Student: The target is a PII-like signaling protein from Acidaminococcaceae: MKFVKLYELKIFTAEDVLCGDEPFYKAVFKEARRLGLGGGTMIRADAGYGRQIRGNDGRAVPVFFSGSYNLPLIIEIVDTKEKLATLYPFLEKNGEKHFMAVIVPLTALHTKYVEENGAKLDRPPLPLMDEPDC

The starting binder is a nanobody: QVQLVESGGGSVQPGESLRLSCQASGRSVRLDIMAWYRQAPGKQRELVARILRSGEANYGDSAWGRFTISRDNTRNTVYLQMTSLNVEDTAVYYCNGMELDDEYPLLYTRYWGRGTQVTVSS

Folding the sequences together gives this model.
């Protein structure tokens, strides 16, 4: 069994960051799917702090307060450096939004999942203006 | 410095074809991603197509099914084959290249060509 070099794009953001009328994380996933990135996971955290969090005192609120609480989100996408980079113009265009993006080099085990990742984009085209404008 | 020079633009009639070329030159001629954008009068610049060094390509909605992007990595040249042109394809077409840093993966540079005019009119 062999290993391959991949990268993880991590985006630290929050629930109330919007792209038009929808949450920013949904816009990120729509663009990532359109670009053929292999997959993504969103993690909603119970607590955190940072510039992306906009609570009363700049801190995340406890999860037991439901409704419009602004919980931290982490978006994780693993792919090759080149495929992840296709998303960078979208992130740069949205640079005024409250998120932090980092990239982490990884050594991934080459399994059947990794070998089959990046399936060809053989689907109807997505509306370009929905994605680039946010 | 990397320079991108477009060619192949011009005037054609509806239904005709054009092939755009963009040559990259300079100290670093290895571009990880190359793309074509266009901007029609009074409109925002939009992505037409992009291509990785592997040959994997993606197309904007306006180009899908009619345009084909390809690249020659040896010559650092990207092409856009446009078919079934209509008046709505009239725009300045811009070549774009993205160079990624080997040590700092989020560090990248984008290069833009000066553009080439494509006019479709009867």
């Amino acid at each position: 069994m062999k290993f391959v070099k991949l990268y993880e794009l991590k985006i630290f953001t929050a629930e109330d960051v919007l792209c038009g009328d929808e949450p920013f994380y949904k816009a990120v996933f729509k663009e990532a799917r359109r670009l053929g990135l292999g997959g993504g996971t969103m993690i909603r955290a119970d607590a955190g702090y940072g510039r992306q969090i906009r609570g009363n005192d700049g801190r995340a609120v406890p999860v037991f307060f439901s409704g419009s609480y602004n919980l931290p989100l982490i978006i994780e996408i693993v792919d090759t450096k080149e495929k992840l980079a296709t998303l960078y113009p979208f992130l740069e265009k949205n640079g005024e939004k409250h998120f932090m993006a980092v990239i982490v080099p990884l050594t991934a085990l080459h399994t059947k999942y990794v070998e089959e990742n990046g399936a060809k984009l053989d689907r109807p085209p997505l509306p370009l203006m929905d994605e680039p404008d946010c | 410095q990397v320079q991108l020079v477009e060619s192949g633009g011009g005037s054609v009639q509806p239904g005709e074809s054009l092939r755009l070329s963009c040559q990259a030159s300079g100290r670093s001629v290895r571009l990880d991603i190359m793309a074509w954008y266009r901007q029609a009068p009074g409109k925002q610049r939009e992505l037409v197509a992009r291509i990785l060094r592997s040959g994997e390509a993606n197309y904007g909605d306006s180009a899908w099914g009619r345009f084909t992007i390809s690249r020659d990595n040896t010559r650092n040249t990207v092409y856009l084959q446009m078919t079934s042109l209509n008046v709505e394809d009239t725009a300045v077409y811009y070549c774009n290249g993205m160079e990624l840093d080997d040590e700092y993966p989020l560090l990248y540079t984008r290069y833009w060509g000066r553009g080439t005019q494509v006019t479709v009119s009867s």

How does it sit?

Tutor: Every structure and binding effect here is computed, not measured. Numbering runs sequentially along each chain, not by an antibody scheme.

The binder's I33, R50, M98, L100 and Y108 cover a helical stretch of the target from K81 to E92, while its P105 and L106 reach the strand residue I103. Binder E56 and D102 form salt bridges with target K83 and K81.

Student: Binder I33 rests on target A85 and T86, while Y108 lies against Y88 and hydrogen-bonds to E92. How would I to M at position 33 with Y to L at position 108 fare?

Tutor: Likely worse than the start, which remains the incumbent, our best design so far. No reliable pose emerges, but leucine cannot supply tyrosine's hydrogen bond.

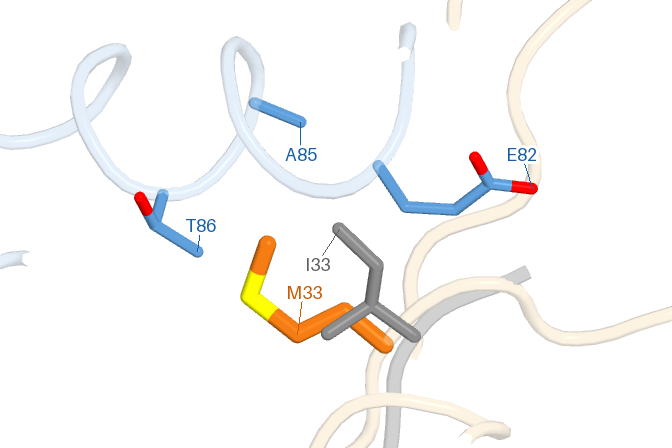
I to M at position 33 beside target E82, A85 and T86, with the old side chain gray, the new orange and target residues blue. Dashes in these pictures mark polar contacts in a single prediction; the text follows the consensus of the predictions, so the two can differ.

Student: Is binding predicted to weaken with I to L at position 33 plus Y to D at position 59, which has no steady contact?

Tutor: Yes, weaker binding is predicted, with no dependable pose. Isoleucine's shape may matter against target A85 and T86, or Y59 may support the binder's fold.

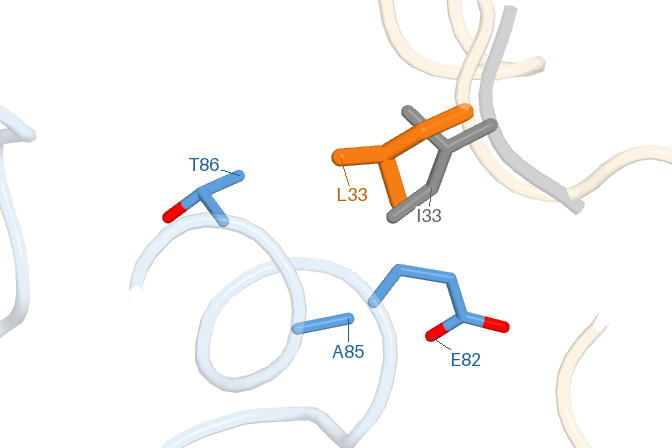
I to L at position 33 beside target E82, A85 and T86.

Student: Is predicted binding tighter or looser with E to L at position 56 and Y to R at position 108, the partners of target K83 and E92?

Tutor: Looser, by prediction. The placement is uncertain, but losing both a salt bridge and an aromatic ring could explain it.

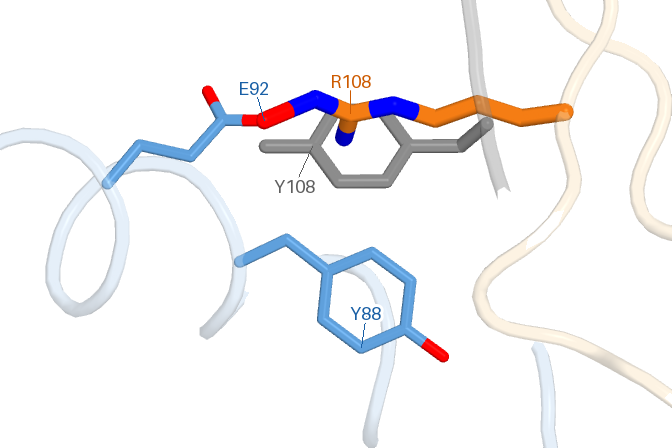
Y to R at position 108 beside target Y88 and E92.

Student: Binder N58 grazes target R34 and L35, and L106 meets Y88, V102 and I103. Do N to L at position 58 and L to M at position 106 strengthen or weaken the modelled complex?

Tutor: They are predicted to strengthen it, making this variant the incumbent. L58 settles against target L35 and L128, and M106 adds A101. Better nonpolar packing at either site may outweigh the loss of binder D102's salt bridge.

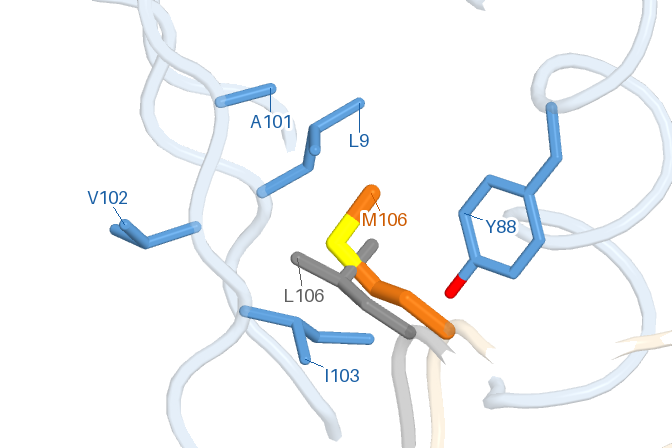
L to M at position 106 beside target Y88, A101, V102 and I103.

Student: How would I to V at position 33, E to L at position 56 and L to Q at position 58 fare? Those residues touch target T86, K83 and L35, respectively.

Tutor: Likely far worse than the incumbent, with no trustworthy pose. Shrinking one nonpolar contact, making another polar and removing a salt bridge may all contribute.

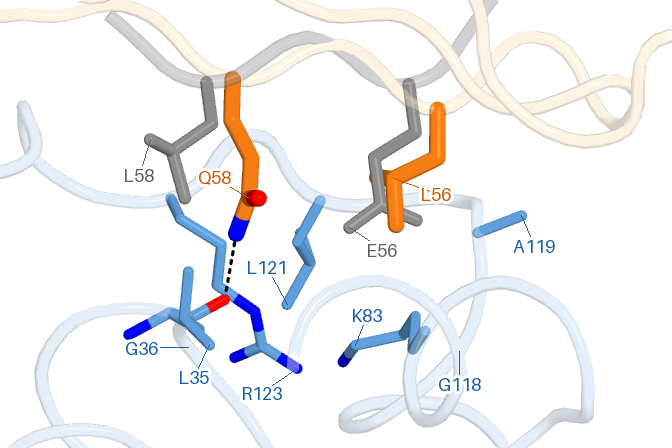
L to Q at position 58 and E to L at position 56 beside target L35, G36 and K83.

Student: Binder L100 lies on target K81, E82 and A85. Is binding expected to fall with L to I at position 100 plus Y to D at position 108, target E92's partner?

Tutor: Yes, much weaker binding is predicted. The pose is unresolved, but aspartate could repel E92 while abandoning the packing on Y88.

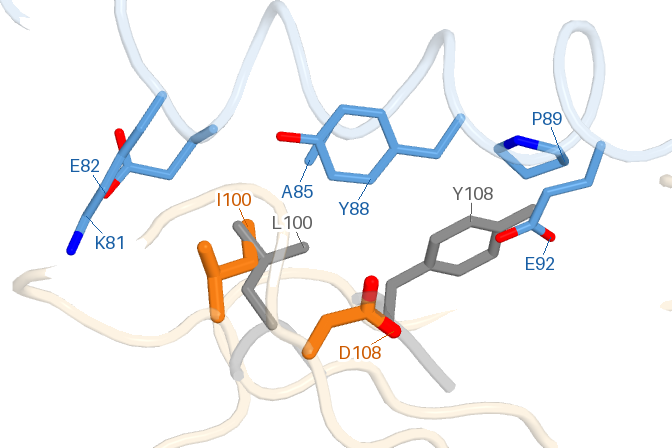
L to I at position 100 and Y to D at position 108 beside target K81, A85, Y88 and E92.

Student: Binder P105 touches target Y7 and I103. Is computed binding tighter or looser with P to I at position 105 and, back on the helix, L to F at position 100?

Tutor: Much looser, as modelled, and without a settled pose. Phenylalanine may be too bulky against the helix, though neither mutation is isolated.

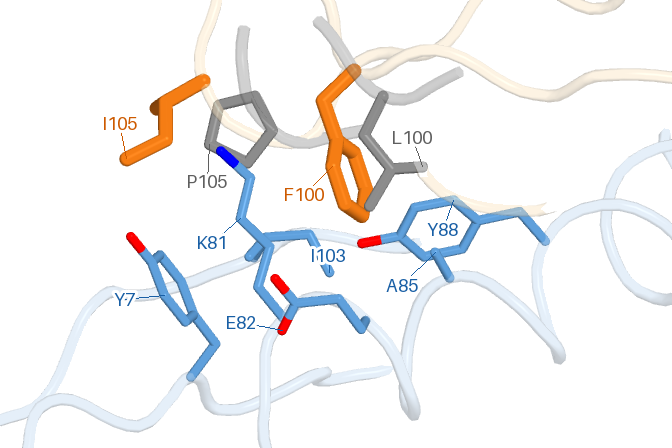
L to F at position 100 and P to I at position 105 beside target Y7, K81, A85 and I103.

Student: Binder I33 and M98 share target A85, and M98 also meets Y88 and P89. What do I to D at position 33 and M to A at position 98 do to the complex?

Tutor: They are predicted to weaken it greatly. No clear pose results; presumably both strip nonpolar cover from the helix, and aspartate adds charge near target E82.

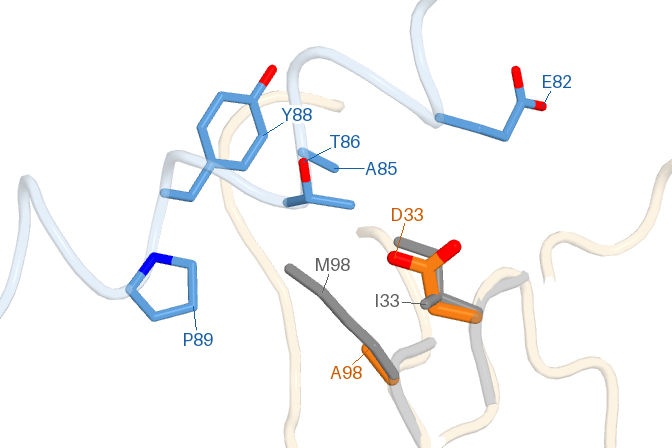
I to D at position 33 and M to A at position 98, overlaid on the incumbent's pose beside target E82, A85, T86 and P89.

Student: Binder R50 hydrogen-bonds to target L35's backbone, L100 covers A85, and R110 meets P89 and pairs with E131. How would R to Y at position 50, L to Y at position 100 and R to Y at position 110 fare?

Tutor: Likely far worse. Crowding at position 100 is again plausible, but three mutations and an uncertain pose leave the cause open.

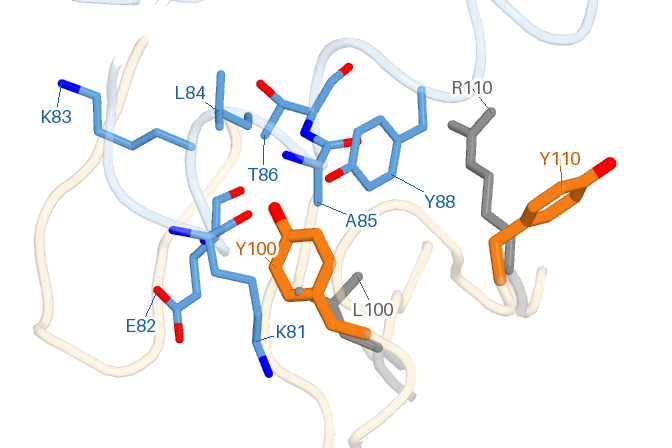
L to Y at position 100 and R to Y at position 110, overlaid on the incumbent's pose beside target K81, E82, A85 and Y88.

Student: Binder Y59 skims target P125 and L128. Is binding expected to suffer from Y to F at position 59 with P to L at position 105, over the target's strands?

Tutor: No, comparable binding is predicted, so the incumbent stays. F59 brushes target P125 and L105 keeps Y7 and I103, suggesting both preserve what matters.

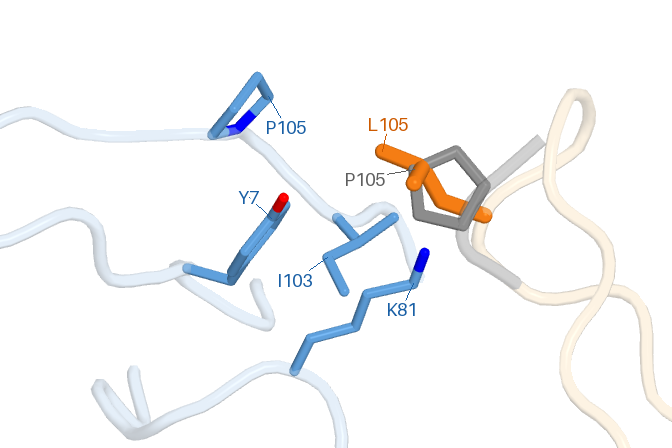
P to L at position 105 beside target Y7, K81 and I103.

Student: Binder L52 leans on target K83, and L58 on L35 and L128. Is modelled binding tighter or looser with L to R at position 52 and L to V at position 58?

Tutor: Far looser, by prediction, with no convincing placement. Arginine may repel K83, and valine may be too short to reach L35.

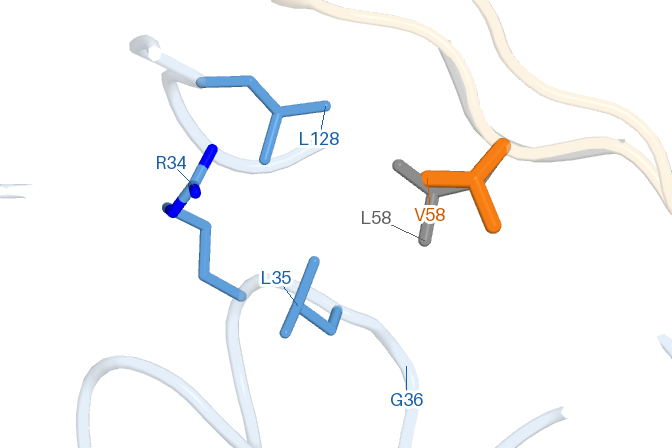
L to V at position 58, overlaid on the incumbent's pose beside target R34, L35 and L128.

Student: Take those leucines again, with target E92's partner. Do L to E at position 52, L to V at position 58 and Y to T at position 108 strengthen the modelled complex or weaken it?

Tutor: They are expected to weaken it sharply, and the pose is unclear. Glutamate might suit target K83, but probably cannot make up for the packing sacrificed.

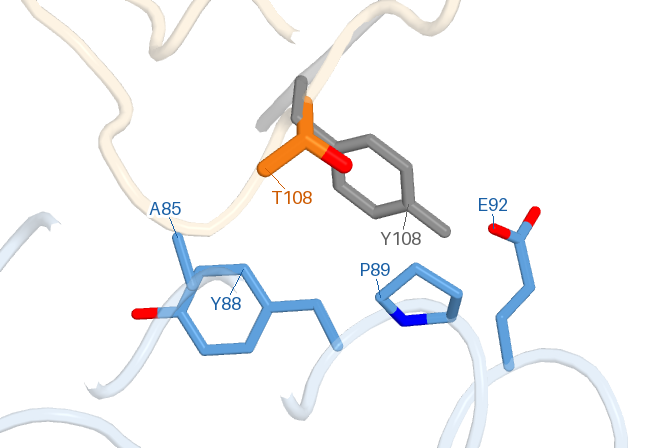
Y to T at position 108, overlaid on the incumbent's pose beside target Y88, P89 and E92.

Student: Binder D32 sits near the similarly charged target E82, and M106 spans Y88 and A101 through I103. How would D to L at position 32 with M to L at position 106 fare?

Tutor: Likely worse. L32 finds no steady partner, and L106 keeps only target Y88 and I103. Methionine's reach may matter more than relieving that repulsion.

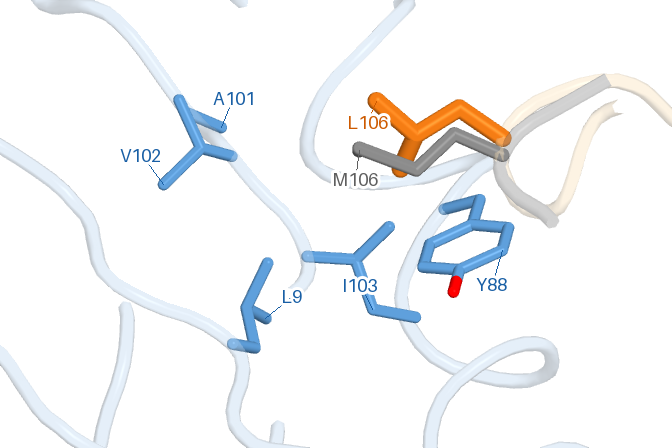
M to L at position 106 beside target Y88, A101, V102 and I103.

Student: Binder D101 grazes target K81, while R110 rests on P89 and pairs with E131. Is binding predicted to weaken with D to N at position 101 and R to M at position 110?

Tutor: No, better binding is expected, and this becomes the incumbent. N101 and M110 only brush target K81 and P89, but binder D102 regains its salt bridge to K81. Removing the neighboring negative charge might favor that pairing. With the contacts to target M129 through E131 lost, though, the gain is not well explained.

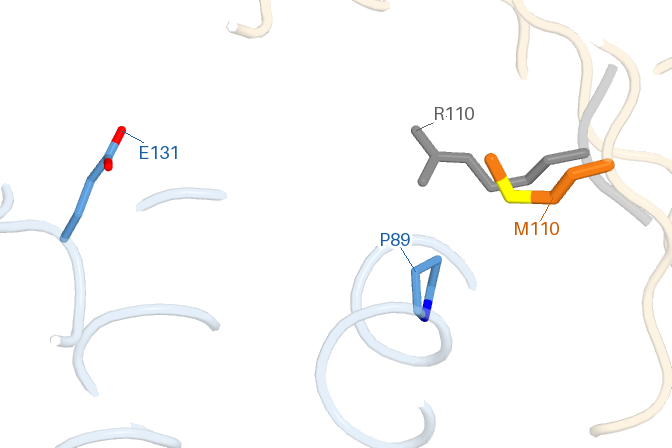
R to M at position 110 beside target P89 and E131.

Student: Is predicted binding tighter or looser with R to I at position 50, M to I at position 106 and Y to H at position 108? They currently engage target L35, the strand around V102, and Y88, P89 and E92, respectively.

Tutor: Looser, as computed. I50 meets target T86 but loses the backbone hydrogen bond, I106 gives up Y88 and A101, and H108 keeps Y88 and E92 but loses P89. Together, those losses probably account for it.

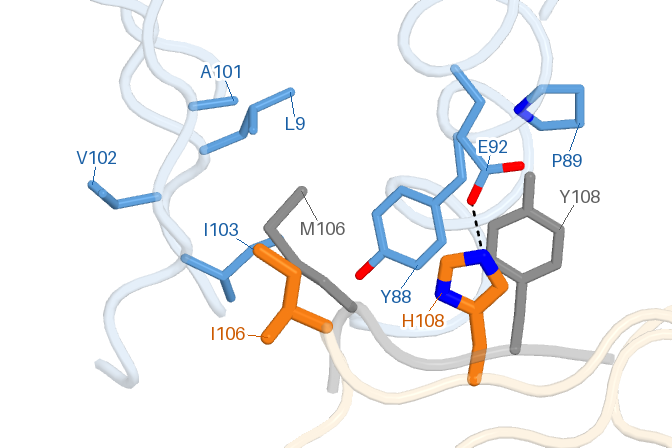
M to I at position 106 and Y to H at position 108 beside target Y88, E92, V102 and I103.

Student: Binder R50 bonds to target L35's backbone, A57 has no stable contact, and M98 covers A85 and P89. What do R to Y at position 50, A to I at position 57 and M to I at position 98 do to the complex?

Tutor: They are predicted to strengthen it, and all carry forward. Y50 keeps the backbone bond while lying against target L35 and T86, I98 retains P89, and I57 has no steady partner. In the binder's framework, Y37 gains target P89, and Q44 hydrogen-bonds to K93 and the D133 backbone. Tyrosine's combination of ring and hydroxyl plausibly helps, though its share is not isolated.

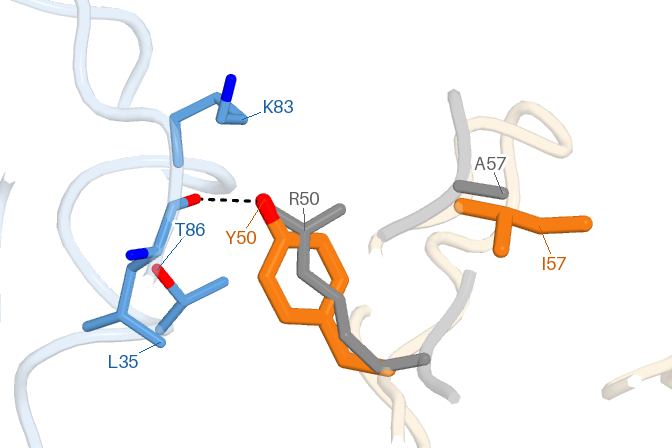
R to Y at position 50 and A to I at position 57 beside target L35, K83 and T86.

Student: Binder M110 now lies against target Y88, P89 and E92, and N96 skims P89. How would N to G at position 96 with M to E at position 110 fare?

Tutor: Likely far worse. G96 loses touch, E110 only grazes target P89, and those new framework contacts disappear. Glutamate may be repelled by target E92, and glycine may loosen the base of CDR3.

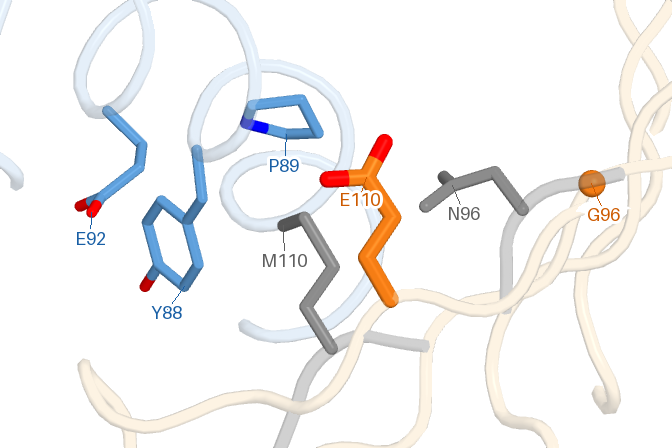
M to E at position 110 and N to G at position 96 beside target Y88, P89 and E92.

Student: Binder L100 still covers target K81, E82 and A85, and Y108 holds Y88 and E92. Is binding expected to fall with L to K at position 100 and Y to V at position 108?

Tutor: Yes, far weaker binding is predicted, with no reliable pose. Lysine may repel target K81, and valine offers neither ring nor hydroxyl.

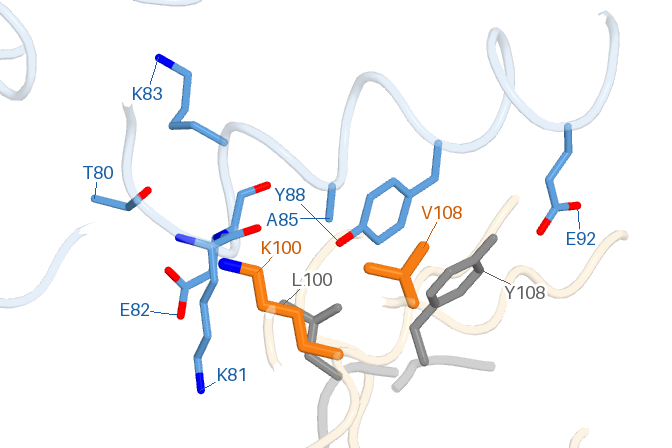
L to K at position 100 and Y to V at position 108, overlaid on the incumbent's pose beside target K81, E82, Y88 and E92.

Student: Which design comes out best?

Tutor: The one carrying Y50, I57, L58, I98, N101, M106 and M110: QVQLVESGGGSVQPGESLRLSCQASGRSVRLDIMAWYRQAPGKQRELVAYILRSGEILYGDSAWGRFTISRDNTRNTVYLQMTSLNVEDTAVYYCNGIELNDEYPMLYTMYWGRGTQVTVSS

It is predicted to bind far better than the start, with moderate confidence in its interface.

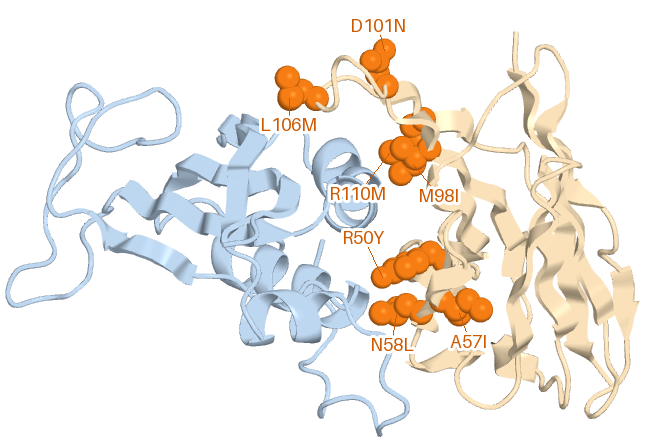
The final complex, with the target pale blue, the binder pale orange and side chains that differ from the start as orange spheres.

Student: What does this target want from a binder?

Tutor: The predictions favor nonpolar cover along its helical face, from binder I33, I98, L100 and M110, with Y108 supplying a ring for target Y88 and a hydroxyl for E92. On one flank, they favor a long, flexible M106 reaching target I103. On the other, they favor Y50 and L58 against target L35, with a hydrogen bond to its backbone. Acidic E56 and D102 pair with the target's K83 and K81, and L52 also rests on K83.

They disfavor variants that put charge at binder positions 33, 52 or 100, acids near target E92, aromatic bulk at 100, a shorter side chain at 58, or any of the replacements tried for Y108. Because the mutations always come in groups, each preference remains an inference.